The target is a putative beta-lactamase-inhibitor-like, PepSY-like domain-containing protein from Bacteroidota, and the sequence used here may be a single domain of it. The binder is a minibinder of 63 residues. All structures here are computed models, and whether a replacement strengthens, weakens or preserves binding is likewise a computed judgment, not a measurement.

Target sequence: MKKLATMLFLFVGMTINAQESVVTQNELPQEAQSFIKKHFSQYTLDYIILDKEYFSSDDYTVRFSEGLKIEFNEKGEWTEIDGNYTEIPTEFISKNITSYVKAKFANTRIVKIEKGFFGTQEVKLSNGLELEFDSKGNFKRVDD

Starting binder: SEEELKLILKKEAFKIYQKIMKRLSALHKEAEEEDDEDAADALVEAAEEAHAIYKQIMALLSQ

Predicted structure:
């Protein structure tokens, strides 16, 4: 009846909050698969971790051999793209953001972008600055 | 058992956190529709603080 299901039941009385597993690309939500195909086709997929959390939404961490990381929520929407200090693709980033960076920090590259609450976005530049933008892509502040 | 009590408390903390975030999200949407940037920014800050408090509670319940 339940020795496989018993692994799940044995955890009910324990403090286990998260379960990580390696998954294949076909196990990503379709939106995440399409996003990778469209914008990251030059990168080589290394592995994918599905992180199931009992008291939070699940997420996927996609790692590429070049050192780039993409995090997706369970709907397949990206929440973080980290180039590991190398420039990331920017065609999916708001033009308000990319134009602001080009205008104010012309000698830098965007190496990381992260979504915050309610559509805010944080951008990390190659010079180490972190910039916050609102949901419309308008600049708010430099974070330290 | 203590483990069962901790699980109950984690479930309740999660429910409270979800209610707070749902309300903050709705208020943030209203602030954006009214172009109230100060309110929208304050609501983002409130969400960050609520999330940080939630993480602290979950960490205490997981030791």
């Amino acid at each position: 009846m339940k020795k496989l299901a018993t692994m799940l039941f044995l955890f009910v009385g324990m403090t286990i909050n998260a379960q990580e597993s390696v998954v294949t690309q076909n196990e990503l939500p379709q939106e995440a698969q399409s996003f990778i195909k469209k914008h990251f086709s030059q990168y080589t997929l290394d592995y994918i971790i599905l992180d199931k959390e009992y008291f939070s939404s699940d997420d996927y961490t996609v790692r590429f051999s070049e050192g780039l990381k993409i995090e997706f929520n369970e709907k397949g929407e990206w929440t973080e793209i980290d180039g590991n200090y190398t420039e990331i693709p920017t065609e999916f980033i708001s033009k308000n953001i990319t134009s602001y960076v080009k205008a104010k920090f012309a000698n830098t590259r965007i190496v990381k972008i992260e979504k915050g609450f309610f559509g805010t976005q944080e951008v990390k530049l190659s010079n180490g600055l972190e910039l916050e933008f609102d949901s419309k892509g308008n600049f708010k502040r430099v974070d330290d | 058992s203590e483990e069962e009590l901790k699980l109950i408390l984690k479930k309740e903390a999660f429910k409270i956190y979800q209610k707070i975030m749902k309300r903050l999200s709705a208020l943030h949407k209203e602030a954006e529709e009214e172009d109230d940037e100060d309110a929208a920014d304050a609501l983002v800050e409130a969400a960050e603080e609520a999330h940080a408090i939630y993480k602290q509670i979950m960490a205490l319940l997981s030791q």

The starting design lays two helices against a target surface dominated by three phenylalanines. On helix 1, the binder's Leu7, Lys10, Lys11 and Phe14 cover the target's Phe55, Met21 meets Phe117, and Leu24, Ser25 and His28 line Phe118. On helix 2, Ala47 sits between Phe117 and Phe118, Glu48 and His51 touch Phe117, Val44 reaches Phe118 and Thr120, and Met58 returns to Phe55. Polar contacts surround this greasy core: Lys10 hydrogen-bonds to the target's Asn17, Glu32 to Ser135, and the side chain of the binder's Tyr54 to the backbone of Phe55. Asp41 forms salt bridges with Lys140 and Arg141. This design is the first parent.

As a result of isoleucine in place of Leu24 and histidine in place of Ser25, affinity toward the target is predicted to be lost, by a plain margin. Both positions are neighbors on helix 1, and both still touch the target's Phe118 after the change. The one contact that disappears is elsewhere, between the binder's Lys11 and the target's Tyr54. The contacts do not really explain the drop, and the two replacements cannot be separated. The parent stays.

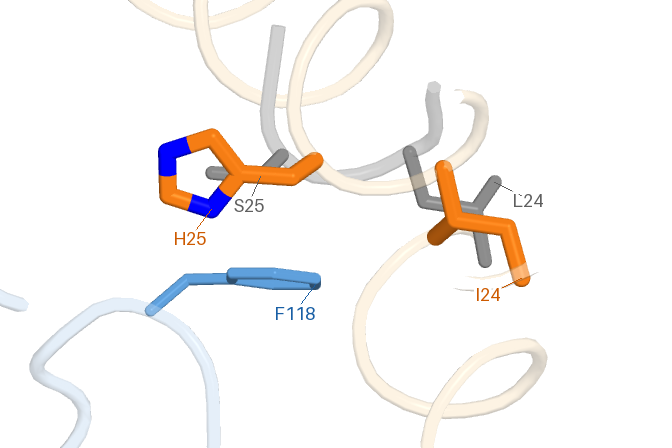
Isoleucine in place of Leu24 and histidine in place of Ser25, with the old side chains in gray, the new ones in orange and the target's Phe118 in blue. Only one of the repeated predictions is pictured each time, with dashes for its possible hydrogen bonds; the discussion ignores those that don't recur across predictions.

Entry note: the variant with aspartate in place of Lys11, methionine in place of Leu43, tryptophan in place of Ala47 and phenylalanine in place of Met58 is predicted to bind the target far less tightly than the parent. The model no longer settles on a reliable arrangement, so no new contacts can be read. In the parent, Lys11 lies on the target's Tyr54 and Phe55, Met58 on Phe55, and Ala47 against Phe117 and Phe118, while Leu43 only grazes Phe118. One possible reason is size, since tryptophan is far bulkier than the alanine it replaces, but four replacements arrive together and none can be singled out. The parent stays.

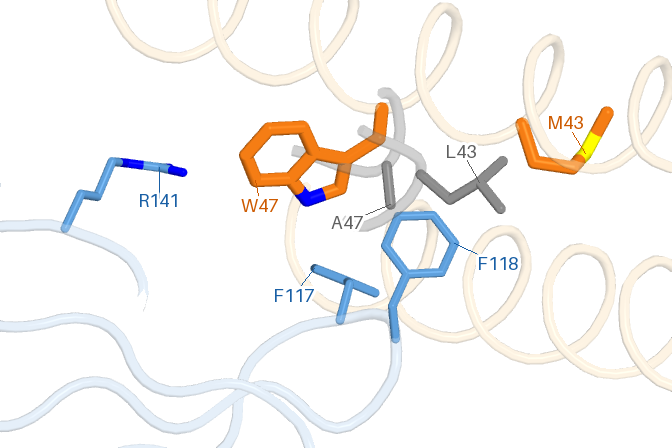
Tryptophan in place of Ala47 and methionine in place of Leu43, shown with the target's Phe117, Phe118 and Arg141.

If methionine in place of Tyr17 and valine in place of Ala47 are tested together, the variant should come out far behind the parent, by prediction. Tyr17, on helix 1, has only a marginal contact with the target's Phe117, whereas Ala47, on helix 2, touches both Phe117 and Phe118. Again the modelled complex loses its definition. Valine is only modestly larger than alanine, yet even that may be too much between two aromatic rings; the change at Tyr17 leaves this unproven. The parent stays.

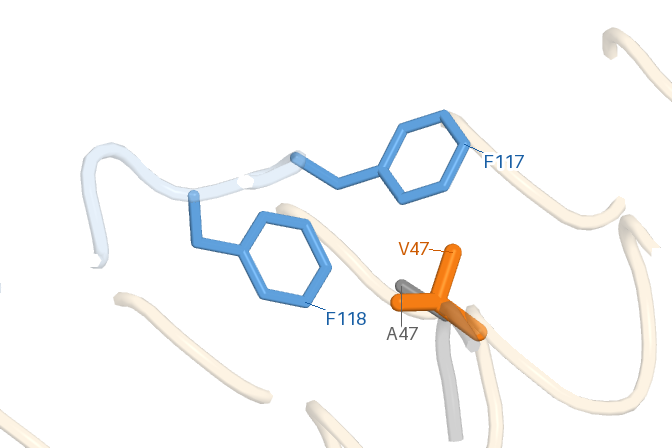
Valine in place of Ala47, shown with the target's Phe117 and Phe118.

Entry for serine in place of Glu3 and lysine in place of Glu45; relative to the parent, binding is predicted to improve plainly. The contacts give little help in seeing why. Glu3, near the start of helix 1, has only a slight contact with the target's Gly13, and Ser3 has none that lasts. Glu45, on helix 2, lies at the edge of Arg141's reach, and Lys45 now brings a like charge close to that arginine. The model also drops the hydrogen bond from Lys10 to Asn17, the contact of Lys11 with the target's Tyr54, and the salt bridge from Asp41 to Lys140. The gain therefore stays unexplained, and it belongs to the pair. Both replacements are carried forward in the new parent.

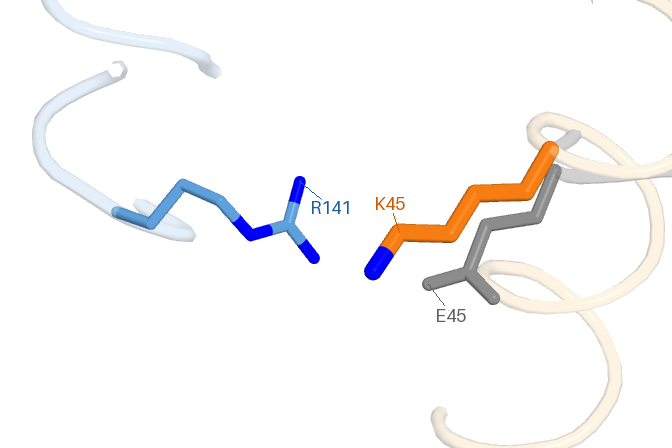
Lysine in place of Glu45, shown with the target's Arg141.

As a result of tyrosine in place of Glu32, tyrosine in place of Val44, glutamate in place of Lys45 and leucine in place of Ala47, affinity toward the target is predicted to be lost, and heavily. In the parent, Glu32 hydrogen-bonds to the target's Ser135, Val44 touches Phe118 and Thr120, and Ala47 lies against Phe117 and Phe118. None of this can be traced in the variant, whose placement is uncertain. Three of the new side chains are much larger than the old ones or differ sharply in polarity, so crowding is a fair guess, though not one that can be pinned to a position. The parent stays.

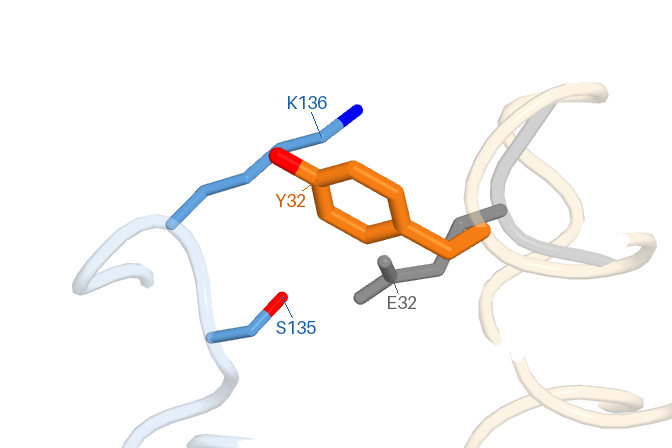
Tyrosine in place of Glu32, with the variant laid onto the earlier design's pose, near the target's Ser135 and Lys136.

Entry note: the variant with tryptophan in place of Lys11, glutamate in place of Lys45, arginine in place of Ala47 and leucine in place of Glu48 is predicted to bind the target far less tightly than the parent. Lys11 covers the target's Phe55, Ala47 touches Phe117 and Phe118, and Glu48 touches Phe117 while standing near Glu132, a like charge. The variant yields no trustworthy interface to compare. Arginine is both long and charged, which may suit the space beside two phenylalanines badly, but the other replacements share the blame. The parent stays.

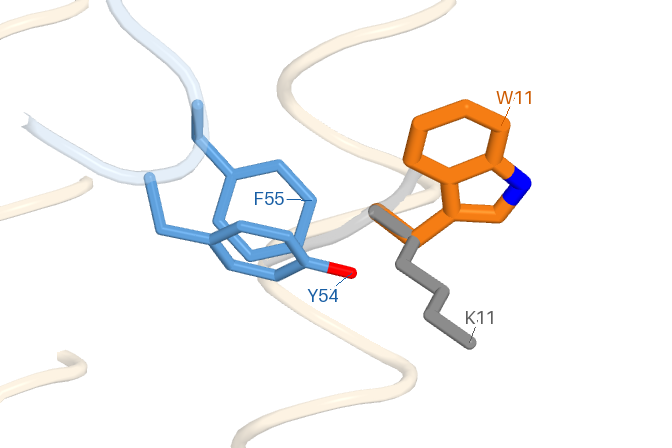
Tryptophan in place of Lys11, with the variant laid onto the earlier design's pose, near the target's Tyr54 and Phe55.

If aspartate in place of Glu37 is tested, it should come out level with the parent, by prediction. Glu37 sits near the start of helix 2 and has only a fringe contact with the target's Lys140. Asp37 keeps the negative charge but now stands close to the target's Asp134, which is also negative. With so little contact at stake before or after, a small effect is unsurprising. The replacement is not carried forward.

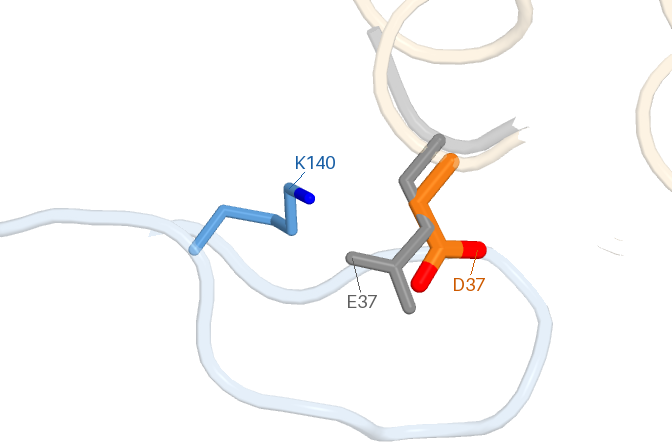
Aspartate in place of Glu37, shown with the target's Lys140.

Entry for histidine in place of Phe14, valine in place of Met21, glutamate in place of Asp35 and serine in place of Glu37; relative to the parent, binding is predicted to deteriorate severely. In the parent, Phe14 rests on the target's Phe55, Met21 on Phe117, and Asp35, in the loop between the helices, forms a salt bridge with Lys136. No dependable pose remains. Histidine is more polar than phenylalanine and valine is shorter than methionine, so the greasy contacts of helix 1 may be weakened, though the four changes remain entangled. The parent stays.

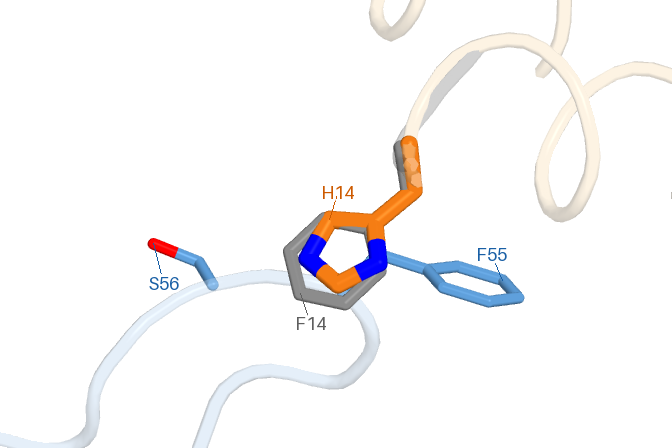
Histidine in place of Phe14, with the variant laid onto the earlier design's pose, near the target's Phe55 and Ser56.

As a result of glycine in place of Asp41, affinity toward the target is predicted to be lost, by a plain margin. This is a single replacement on helix 2, so the effect belongs to it. Asp41 touches the target's Lys140 and forms a salt bridge with Arg141, at the cost of a like charge near Glu132. Gly41 has no side chain and keeps no lasting contact. The likely reason is the missing negative charge opposite two positive residues. The parent stays.

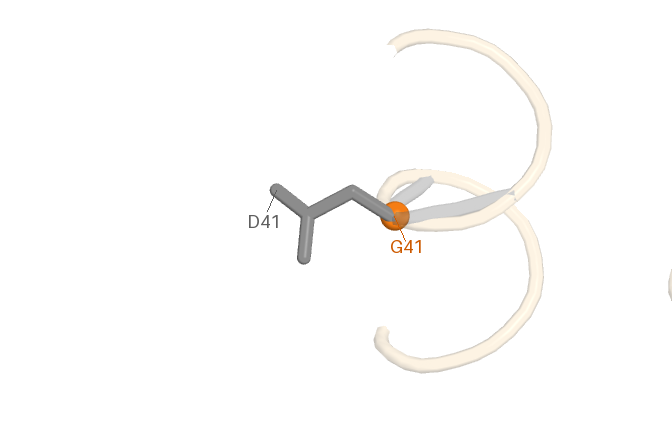
Glycine in place of Asp41, with the old binder laid onto the new pose and no target residue close enough to be drawn.

Entry note: the variant with histidine in place of Ala47 is predicted to bind the target far less tightly than the parent. Nothing else changes, so this result isolates the position. Ala47 is a small, greasy contact with the target's Phe117 and Phe118; with His47, the model cannot place the binder with any assurance. Histidine is larger and more polar, and probably does not fit where alanine does. The parent stays.

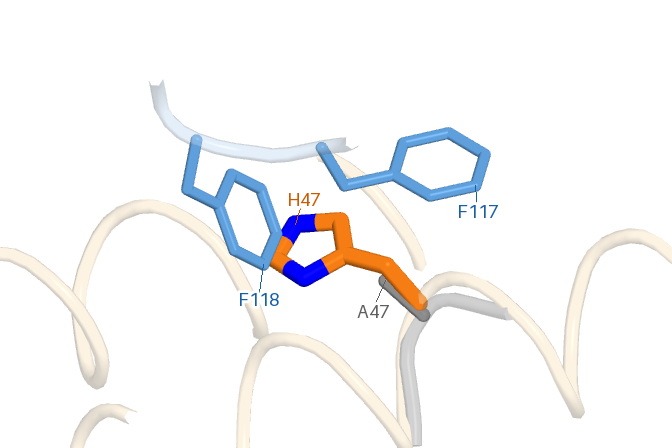
Histidine in place of Ala47, with the variant laid onto the earlier design's pose, near the target's Phe117 and Phe118.

If asparagine in place of Glu32 is tested, it should come out plainly behind the parent, by prediction. Glu32, toward the end of helix 1, hydrogen-bonds to the target's Ser135, while Asn32 has only a faint contact there. The binder also shifts on the surface, and Asp41 gains a salt bridge with Lys140 that does not make up the difference. Asparagine may be left as a polar group without a firm partner. The parent stays.

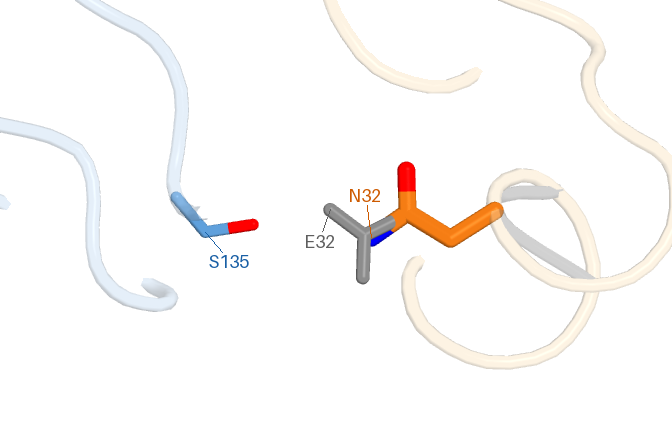
Asparagine in place of Glu32, with the old binder laid onto the new pose, near the target's Ser135.

Entry for lysine in place of Ser25; relative to the parent, binding is predicted to improve plainly. The replacement stands alone, on helix 1, and both the old and new residues touch the target's Phe118. The kind of contact is thus unchanged on paper, but lysine's long, flexible chain can probably cover more of the aromatic ring than serine can. Lys25 is carried forward in the new parent.

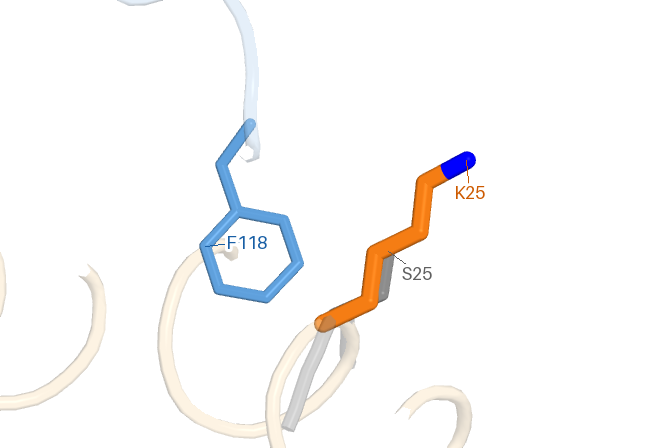
Lysine in place of Ser25, shown with the target's Phe118.

As a result of tryptophan in place of Lys25 and leucine in place of His51, affinity toward the target is predicted to be lost, and heavily. Lys25 lies on the target's Phe118 and His51, on helix 2, on Phe117. The variant's pose is too uncertain to show what replaces these contacts. Both new side chains are greasy, so greasiness alone does not seem to be enough here, perhaps because tryptophan's rigid bulk fits poorly. Which replacement does the harm is unknown. The parent stays.

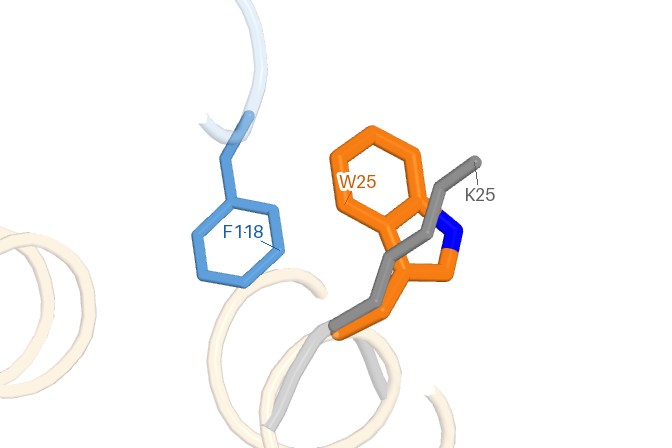
Tryptophan in place of Lys25, with the variant laid onto the earlier design's pose, near the target's Phe118.

Entry note: the variant with phenylalanine in place of Leu7 is predicted to bind the target about as tightly as the parent. Leu7, early in helix 1, touches the target's Phe55; Phe7 keeps that contact and adds the target's Tyr54. An aromatic ring is at home beside two others, yet the extra contact brings no predicted gain by itself. The replacement is not carried forward.

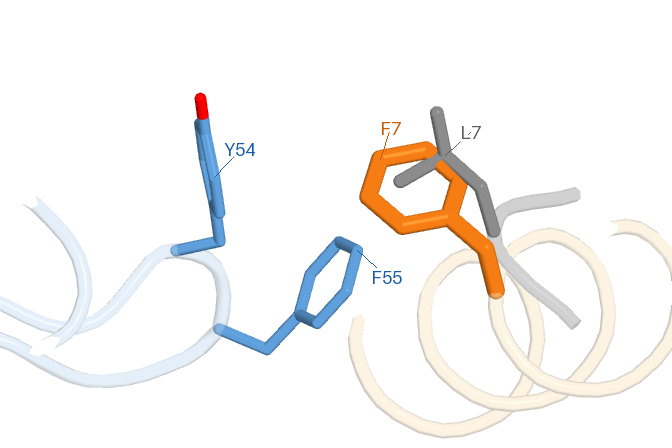
Phenylalanine in place of Leu7, shown with the target's Tyr54 and Phe55.

If tyrosine in place of Leu7, isoleucine in place of Leu24, asparagine in place of Glu32 and arginine in place of Lys45 are tested together, the variant should come out plainly behind the parent, by prediction. Tyr7 still touches the target's Phe55 and Ile24 still touches Phe118. Asn32 again gives up the hydrogen bond to Ser135 for a faint contact, Arg45 has no lasting contact, and Val44 loses Phe118. Asparagine at this position is already predicted to be harmful alone, so it may well contribute, but the group does not show how much. The parent stays.

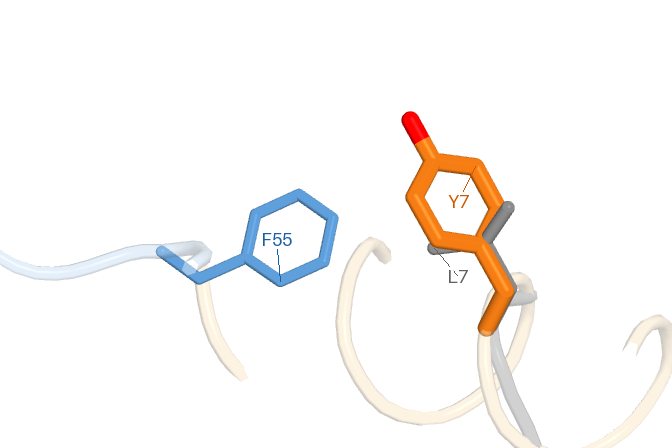
Tyrosine in place of Leu7, with the old binder laid onto the new pose, near the target's Phe55.

Entry for glutamate in place of Ser3, phenylalanine in place of Leu7, methionine in place of Lys10 and valine in place of Glu32; relative to the parent, binding is predicted to improve plainly. Glu3 restores the starting residue and, like Ser3, has no lasting contact. Phe7 covers the target's Tyr54 and Phe55, and Met10 stays on Phe55 as an uncharged, greasy side chain, which probably suits that ring. Val32 gives up the hydrogen bond to Ser135 and only brushes Ser135 and Lys136, and Val44 loses Phe118. Phe7 alone is predicted to be neutral, so the gain lies in the other replacements or in the combination. All four are carried forward in the new parent.

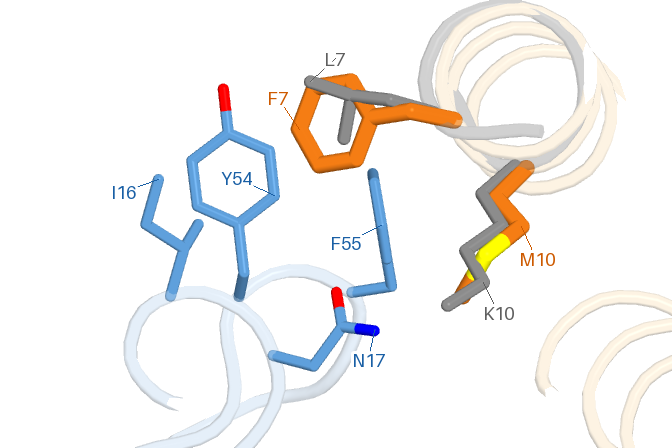
Phenylalanine in place of Leu7 and methionine in place of Lys10, with the old binder laid onto the new pose, near the target's Ile16, Asn17, Tyr54 and Phe55.

As a result of asparagine in place of Lys25, arginine in place of Asp41, isoleucine in place of Val44 and lysine in place of Ala47, affinity toward the target is predicted to be lost, and heavily. Lys25 lies on the target's Phe118, Asp41 pairs with Arg141 and touches Lys140, Val44 touches Thr120, and Ala47 touches Phe117 and Phe118. The model finds no convincing pose for the variant. Arginine at position 41 would set positive charge against positive charge, a likely problem, but not one isolated here. The parent stays.

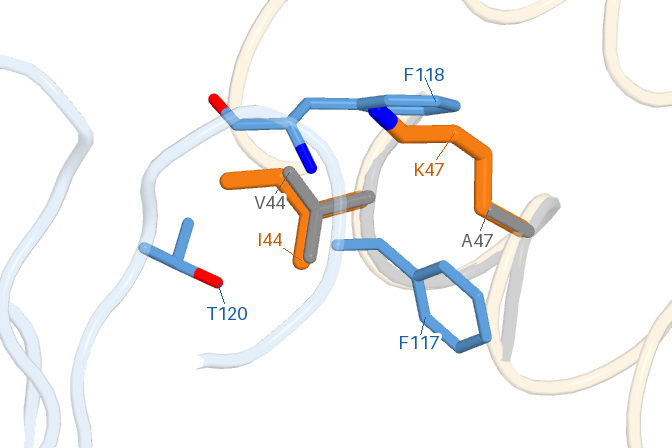
Isoleucine in place of Val44 and lysine in place of Ala47, with the variant laid onto the earlier design's pose, near the target's Phe117, Phe118 and Thr120.

Entry note: the variant with tyrosine in place of Glu3, methionine in place of Glu4, alanine in place of Met21 and alanine in place of Glu48 is predicted to bind the target far less tightly than the parent. Positions 3 and 4 have no lasting contact before or after. Ala48 still touches the target's Phe117 and is freed from the like charge of Glu132. Met21, however, covers Phe117, and Ala21 does not, probably because it is too short. The binder shifts, and Val44 regains Phe118 without rescuing the result. The loss at Met21 is the clearest change, though the four come together. The parent stays.

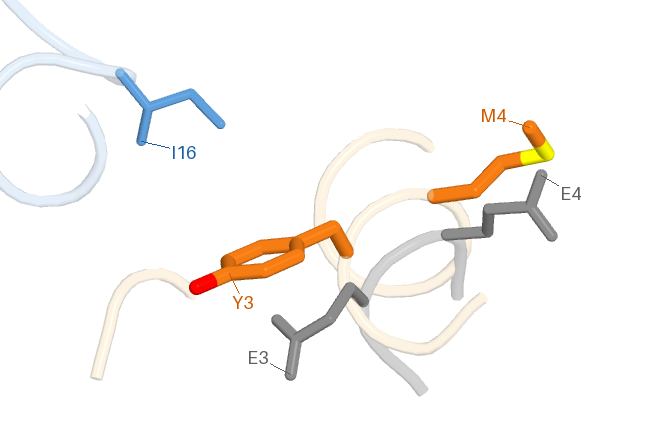
Tyrosine in place of Glu3 and methionine in place of Glu4, with the old binder laid onto the new pose, near the target's Ile16.

The overall best is therefore the variant that combines Phe7, Met10, Lys25, Val32 and Lys45 with the rest of the starting sequence. It is predicted to bind far more tightly than the starting design, through a confidently modelled interface.

Final binder: SEEELKFILMKEAFKIYQKIMKRLKALHKEAVEEDDEDAADALVKAAEEAHAIYKQIMALLSQ

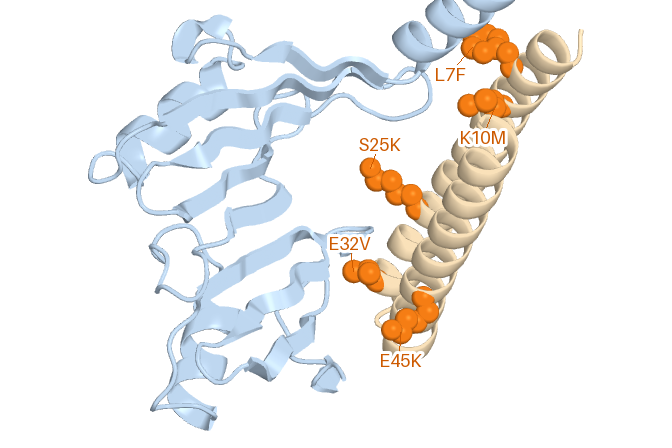
The whole final complex, with the target in pale blue, the binder in pale orange and the side chains that differ from the start as orange spheres.

What this target wants, as far as the predictions go, is a binder that covers its exposed phenylalanines and respects the charges around them. Phe55 is met by greasy or aromatic side chains at positions 7, 10, 14 and 58, with Lys11 and Tyr54 of the binder alongside. Phenylalanine and leucine look interchangeable at 7, and methionine at 10 appears only within a favorable group. Phe117 is met by Met21, Glu48 and His51; shorter residues at 21 appear only in losing groups. Phe118 is met by Leu24, His28 and a residue at 25, where lysine is favored over serine on its own evidence.

Position 47, facing both Phe117 and Phe118, gives the firmest warning: keep it alanine. Histidine there is predicted to be ruinous alone, and every other larger residue tried there sits in a heavily losing group. Position 41 needs a negative charge facing Lys140 and Arg141, since removing it alone costs binding. At 32, asparagine is disfavored, while valine is accepted in a favorable group, so the hydrogen bond to Ser135 seems dispensable. Lysine at 45 also comes from a favorable pair, for reasons the contacts do not show. The predictions favor greasy cover over the phenylalanines, a small residue where the helix passes between two of them, and negative charge beside the target's basic edge.